# Mutating a minibinder against Chloroflexus aurantiacus Cas2 2

The target was CRISPR-associated endoribonuclease Cas2 2 from Chloroflexus aurantiacus.

Target sequence: MQCLVIYDIPNDRARQRVADACLDYGLQRIQYSAFAGNLSRTHQRALFGEITRRVKGHTANVQLFVFDSKTWSDRRILEQQYDDA

Starting binder sequence: SAKEERRRTLLEHIAILESLLEAAGPDATATLYLVNINRDPGGPVRVIVPVTEGNAKEVIRAAIRSFEEAIARL

Predicted starting complex, target first:
């Protein structure tokens, strides 16, 4: 299942720890504060639990979306068209 | 500036979500896990982590609106 993690975290250390958690779960960075990749339902819950722990005590907005593969693939095609132009 | 960098980050989030909004079929579903913490006075608190499953376009639009509101408050 295709996941997107996007976040807005002012504190540098907490932000880095969230990025590290995404990397630990095998997600790929696609933007400065955005990661994407495939996770099982169990790993989605585990990653989100870890993120929640790492942002505790800090101002943070973190959203983990799960999409079907077709929606995600069609998004990538549209972005490539813009970059190639 | 820090304010301008945050605006850029929020706009990048909106751009990703807008491409997904355009790509999603009318019956596609999405799931959202959310944590939202505000340590500043008067802000809402955390949290909730309900797994929200619903229509993908509706989930994405709500997220876009939340980032647009954040930009407006910069």
């Amino acid at each position: 299942m295709q996941c997107l993690v996007i976040y807005d975290i002012p504190n540098d250390r907490a932000r880095q720890r969230v990025a590290d958690a995404c990397l630990d779960y095998g997600l790929q960075r696609i933007q400065y504060s955005a990661f994407a990749g495939n996770l099982s339902r169990t790993h989605q819950r585990a990653l989100f639990g870890e993120i929640t722990r790492r942002v505790k005590g800090h101002t943070a907005n973190v959203q983990l979306f799960v999409f079907d593969s077709k929606t995600w693939s069609d998004r990538r095609i549209l972005e490539q068209q813009y970059d190639d132009a | 500036s820090a304010k301008e960098e945050r605006r850029r980050t929020l706009l990048e989030h909106i751009a990703i979500l807008e491409s997904l909004l355009e790509a999603a079929g009318p019956d596609a579903t999405a799931t959202l896990y959310l944590v939202n913490i505000n340590r500043d006075p008067g802000g809402p608190v955390r949290v909730i982590v309900p797994v929200t499953e619903g229509n993908a376009k509706e989930v994405i639009r709500a997220a876009i609106r939340s980032f647009e509101e954040a930009i407006a408050r910069l």

Every structure and binding outcome here was predicted from a modelled interface, and none was measured.

## 1. T31->I and V51->E

With T31->I and V51->E, predicted affinity rose over the starting design, and this mutant became the incumbent. Binder position 31, on the first strand, kept its backbone hydrogen bond and packing with target V66. In a binder loop, V51 had made no lasting contact, whereas glutamate formed salt bridges with target R41 and R45. Pairing an acid with those arginines plausibly helped, though the two mutations were not tested separately.

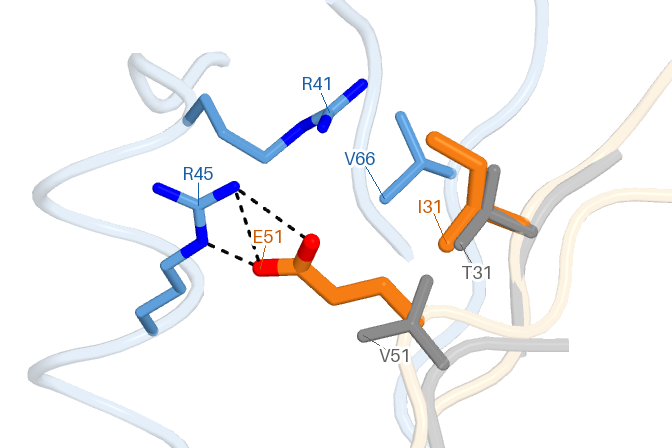
T31->I and V51->E with target R41, R45 and V66; old side chains are gray, new ones orange and target residues blue. Each close-up shows one of several predicted models, with close polar atoms joined by dashes; some don't hold up in repeat predictions, and the text doesn't count them.

## 2. E12->R and T29->R

Adding E12->R and T29->R was predicted to be slightly advantageous, so both were carried forward. Binder position 12, on the first helix, only grazed target Q31 before and after, as did strand position 29 with target V66 and D68. Elsewhere, binder T9 settled against target Y32 and binder S66 gained a hydrogen bond to target N61, so the small benefit may have been indirect.

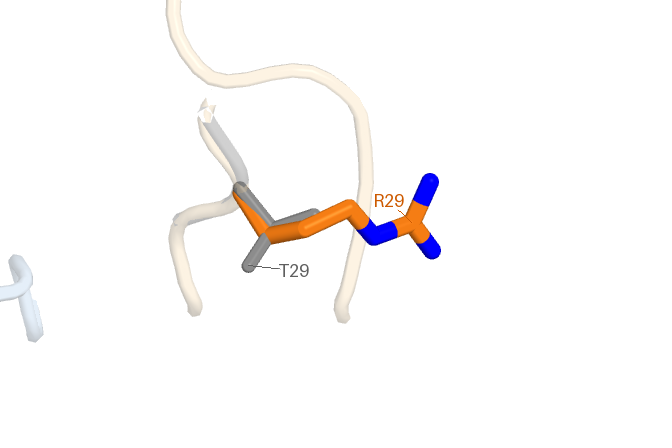
T29->R, with no target residue near enough to be drawn.

## 3. I31->T and N36->D

Predicted affinity hardly moved with I31->T and N36->D, and the incumbent stayed. Threonine, branched like isoleucine, preserved the backbone pairing and packing with target V66. Further along the binder strand, N36 had rested against target N61, while aspartate only brushed it and target A60. Neither polar replacement appeared to matter much in this combination.

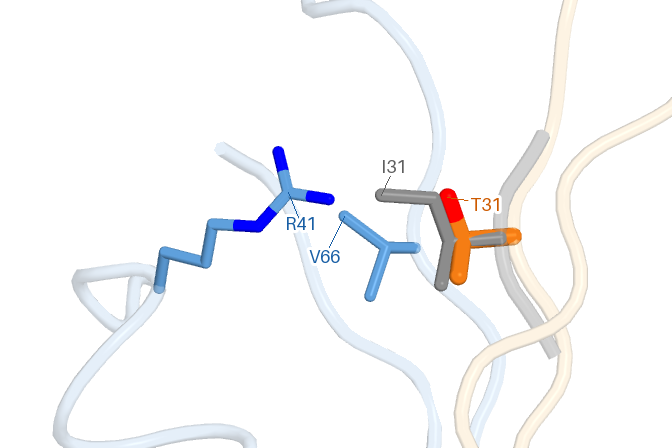
I31->T beside target R41 and V66.

## 4. L10->I and R12->E

The mutant carrying L10->I and R12->E was slightly less likely to bind, by the model, and was dropped. On the first helix, binder L10 had leaned on target D8, which isoleucine scarcely reached. Position 12 stayed at the fringe near target Q31, and binder H13 lost its hydrogen bond to the backbone of target Y7. Isoleucine suits helices less well than leucine, but the charge reversal could also have contributed.

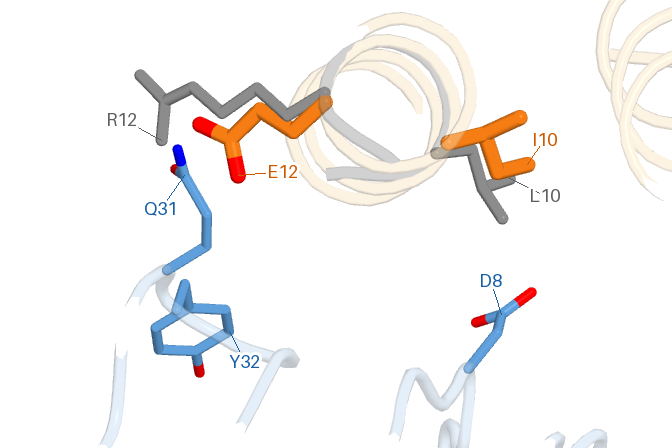
L10->I and R12->E near target D8, Q31 and Y32.

## 5. Y33->W and E51->Y

Y33->W with E51->Y was predicted to be tolerated, without displacing the incumbent. On the binder's first strand, tryptophan covered the same target residues as tyrosine (Q44, R45, F48 and L64) but gave up the hydrogen bond to Q44. Binder Y51 lost both salt bridges and merely skimmed target R41. Those polar contacts seemed dispensable here, with an aromatic ring still in place at position 33.

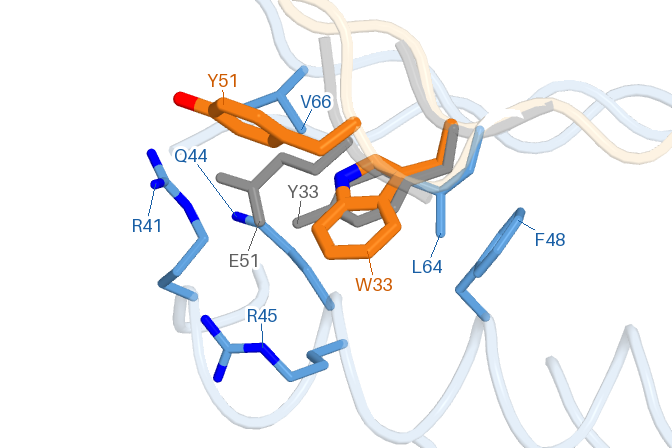
Y33->W and E51->Y among target R41, Q44, R45, F48, L64 and V66.

## 6. E5->R and I31->T

E5->R and I31->T left predicted affinity about level, and neither was kept. Binder position 5, early in the first helix, had no persistent target contact with either charge. Threonine at binder position 31 again held on to target V66, consistent with a backbone pairing that did not need isoleucine in particular.

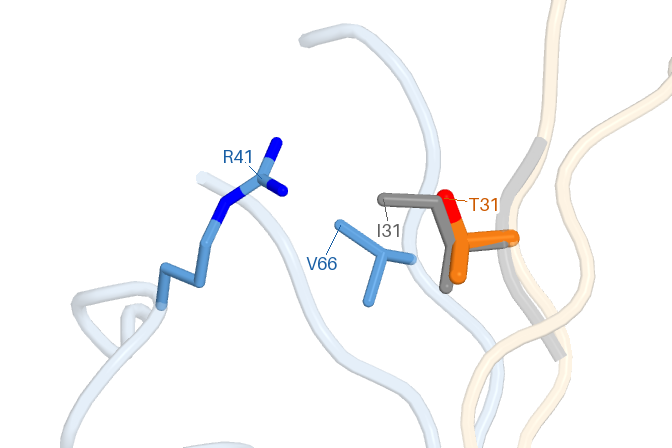
I31->T shown with target R41 and V66.

## 7. Y33->R and E51->G

Predicted affinity fell slightly with Y33->R and E51->G, so the incumbent remained. Binder R33 retained the hydrogen bonds to target Q44 and L64, but its packing shrank to target F48, and its positive charge sat close to target R45. Glycine also removed the binder loop's salt bridges to target R41 and R45. Together, the mutations probably made a poorer match for this basic patch.

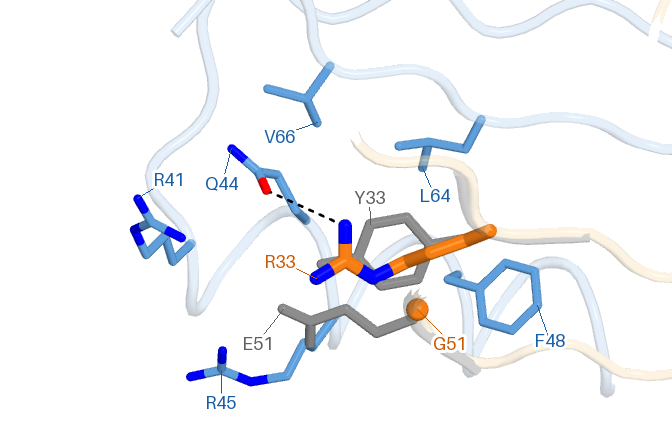
Y33->R and E51->G with target R41, Q44, R45, F48, L64 and V66.

## 8. L20->F and E22->L

By the model, a binder with L20->F and E22->L was about as likely to bind as the incumbent, which stayed. On the first helix, phenylalanine kept leucine's contacts with target F67, W72 and R75 and also reached target L4. Binder E22 had lain against target L78, whereas leucine made only glancing contact with target L78 and Y82. The site around binder position 20 apparently had room for a ring.

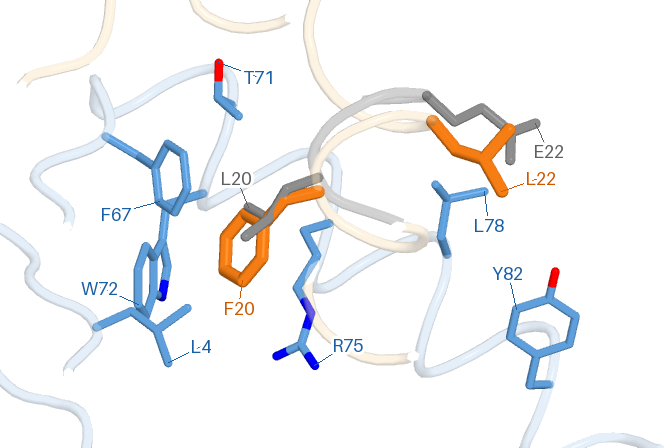
L20->F and E22->L near target L4, F67, W72, R75, L78 and Y82.

## 9. V35->I and N38->E

The first-strand mutations V35->I and N38->E were predicted to be neutral and were not retained. Binder I35 kept valine's contacts with target F48, V55 and V62 and added target I51 and T52. Position 38 remained marginal beside target T59. Binder I37 lost its packing with target V55, so the added bulk may simply have traded one contact for another.

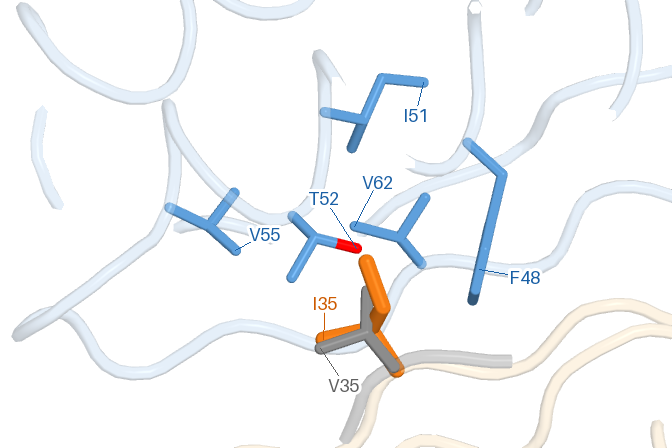
V35->I against target F48, I51, T52, V55 and V62.

## 10. R6->H and H13->W

Combining R6->H and H13->W was predicted to be damaging, and the mutant was discarded. On the first helix, binder H6 replaced arginine's salt bridge to target D8 with a hydrogen bond and packing. Binder W13 spread across target I6, Y7, D8 and S33, but exchanged histidine's hydrogen bonds to the target backbone at Y7 and S33 for one at Y32. Either the lost charge pair or the bulkier ring could have been responsible.

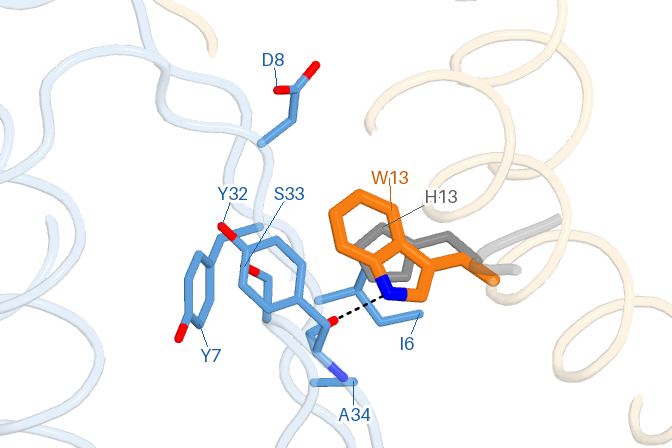
H13->W with target I6, Y7, D8, Y32, S33 and A34.

## 11. N36->S and I48->V

N36->S and I48->V made little difference to predicted affinity, leaving the incumbent in place. Serine loosened the binder's contact with target N61, while valine on the second strand still reached target F48, as isoleucine had. Both positions seemed able to accept a somewhat smaller side chain.

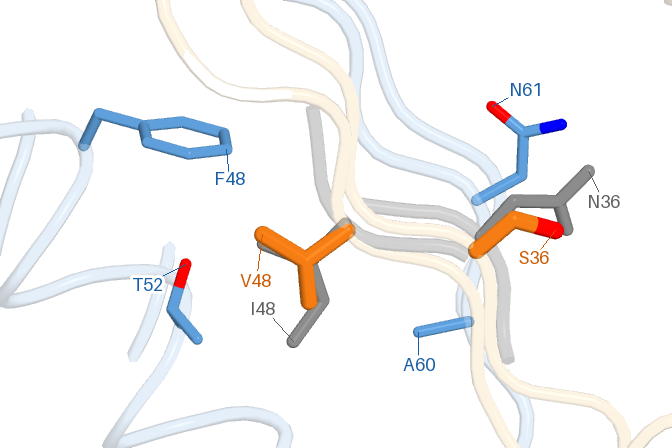
N36->S and I48->V near target F48, T52, A60 and N61.

## 12. V45->G and E51->V

The pair V45->G and E51->V was predicted to be tolerated but was not adopted. Binder position 45, on the second strand, had no regular target contact in either form. Restoring valine at position 51 erased the salt bridges to target R41 and R45 at no evident cost, which argued against crediting them alone for the first mutant's gain.

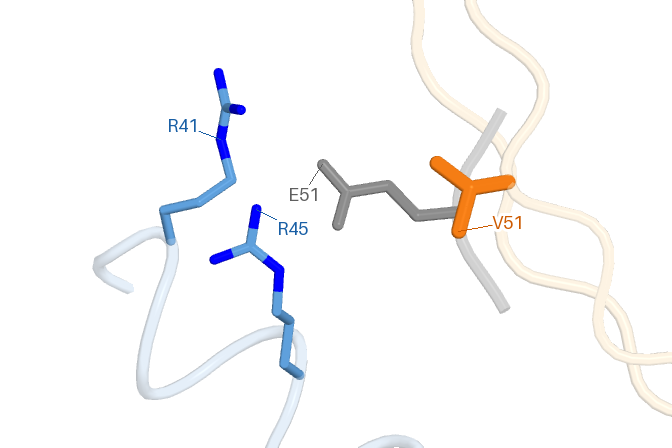
E51->V beside target R41 and R45.

## 13. E51->V and I60->L

With E51->V and I60->L, predicted affinity fell a little, and the incumbent held. The binder loop again lost its salt bridges, while leucine on the second helix contacted target F67 just as isoleucine had. Because E51->V had been tolerated in the previous mutant, the altered shape at position 60 was a reasonable suspect, although its contacts revealed no defect.

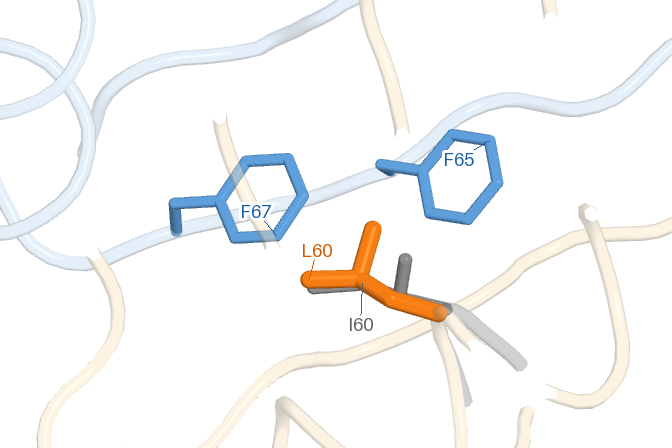
I60->L next to target F65 and F67.

## 14. N36->D and N38->Y

N36->D together with N38->Y made the design more likely to bind, by the model, and it became the incumbent. On the first strand, binder D36 lay against target N61 as asparagine had, and Y38 lost even the faint contact with target T59. Elsewhere, binder H13 gained packing with target Y7, binder L20 reached target T71, and the backbone of binder A63 hydrogen-bonded to target Q63. The mutated residues' own contacts did not explain the gain; a small shift in the binder's seating might have.

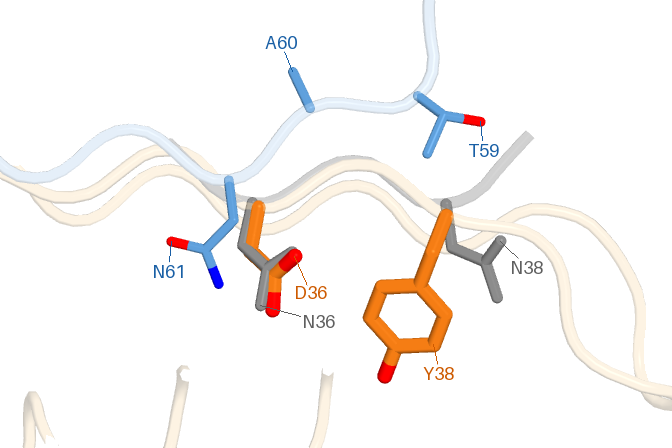
N36->D and N38->Y with target T59, A60 and N61.

## 15. I60->L and S66->E

Against the new incumbent, predicted affinity fell with I60->L and S66->E, and both second-helix mutations were rejected. Binder L60 still met target F67, but E66 lost serine's hydrogen bond to target N61 and found no replacement. That bond had also vanished in mutant 11 without a penalty, so its loss was probably not the whole explanation. The longer, charged side chain or the leucine may have contributed.

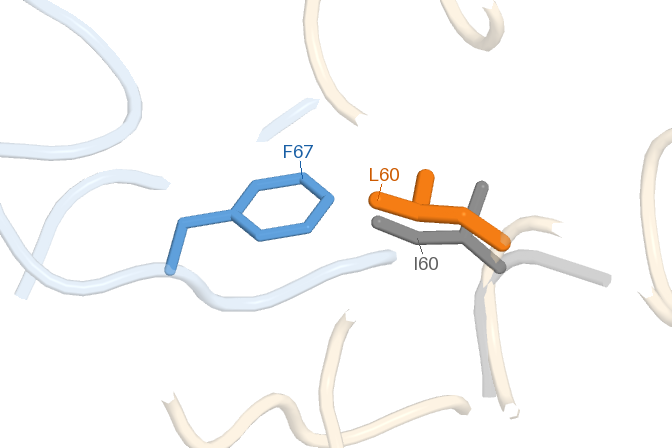
I60->L against target F67.

## 16. I31->V and D36->N

Predicted affinity was essentially unchanged by I31->V and D36->N, so the incumbent was retained. Binder V31 maintained the backbone pairing and packing with target V66, and N36 stayed against target N61. Undoing the aspartate at no clear cost hinted that Y38 mattered in mutant 14, though no mutant isolated it.

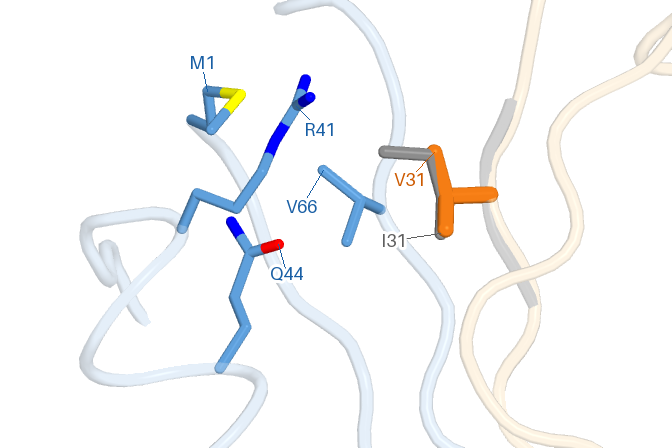
I31->V among target M1, R41, Q44 and V66.

## 17. L17->Y and F67->N

L17->Y and F67->N were predicted to be severely damaging and were not kept. Binder L17, on the first helix, had packed against target I6 and F65, while binder F67, on the second, covered target I6, N61 and Q63. Both replacements hydrogen-bonded to target Q63, but asparagine gave up the phenyl ring's packing, and tyrosine brought bulk and a hydroxyl into a greasy site. The new bonds probably could not compensate for disturbed hydrophobic packing around target I6.

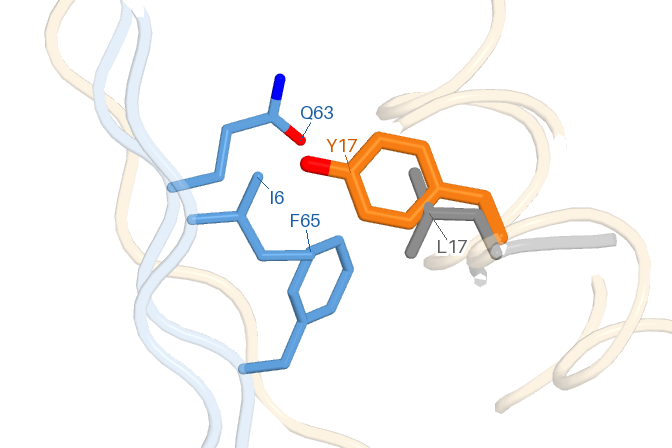
L17->Y with target I6, Q63 and F65.

## 18. R6->N and E22->W

The mutant with R6->N and E22->W was far less likely to bind, by the model, and was set aside. Binder N6 still touched target D8 but lost the salt bridge and the contact with target P10. At the other end of the first helix, W22 lay against target L78, giving up glutamate's hydrogen bond and packing with target Y82. As in mutant 10, losing the D8 charge pair was a plausible cause, but the second mutation could have shared the blame.

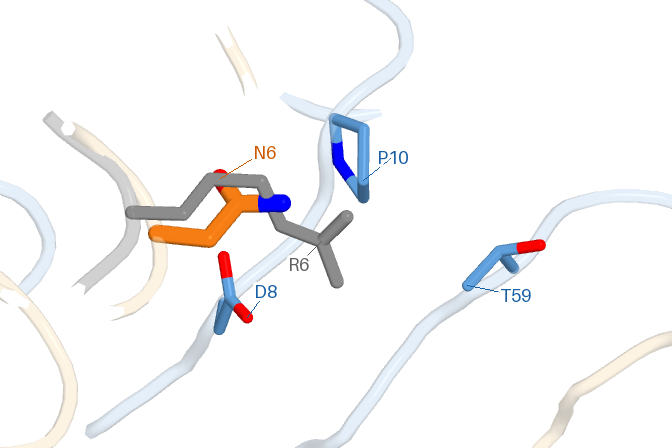
R6->N near target D8, P10 and T59.

## The best design and what the target favored

Mutant 14 was the best overall, with predicted affinity far above the start. It carried E12->R, T29->R, T31->I, N36->D, N38->Y and V51->E.

Final binder sequence: SAKEERRRTLLRHIAILESLLEAAGPDARAILYLVDIYRDPGGPVRVIVPETEGNAKEVIRAAIRSFEEAIARL

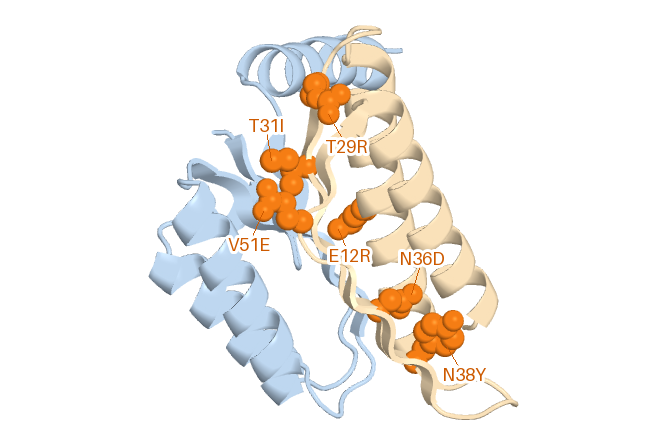
The final complex, with the target pale blue, the binder pale orange and side chains that differ from the start as orange spheres.

The predictions favored a binder strand whose positions 31, 33, 35 and 37 paired through the backbone with target V66, L64, V62 and A60. Along it, position 31 accepted isoleucine, valine or threonine, position 33 suited an aromatic ring, and position 35 took valine or isoleucine.

On the binder's helices, the favored designs kept hydrophobic L17 and F67 over target I6, and L20 and I60 against target F67, with phenylalanine also tolerated at position 20. They paired binder R6 with target D8, binder H13 with the backbone of target Y7, and a small polar S66 with target N61. Binder E51 complemented target R41 and R45 but was sometimes replaceable.

Since mutations came in pairs, the cautions about single positions remained inferences. The predictions argued most strongly against polar replacements at binder positions 17 and 67 and against losing R6. They argued more tentatively against tryptophan at 13, arginine at 33, leucine at 60 and glutamate at 66. Larger side chains at 20 and 35 touched more of the target, yet those mutants showed no clear rise in predicted affinity.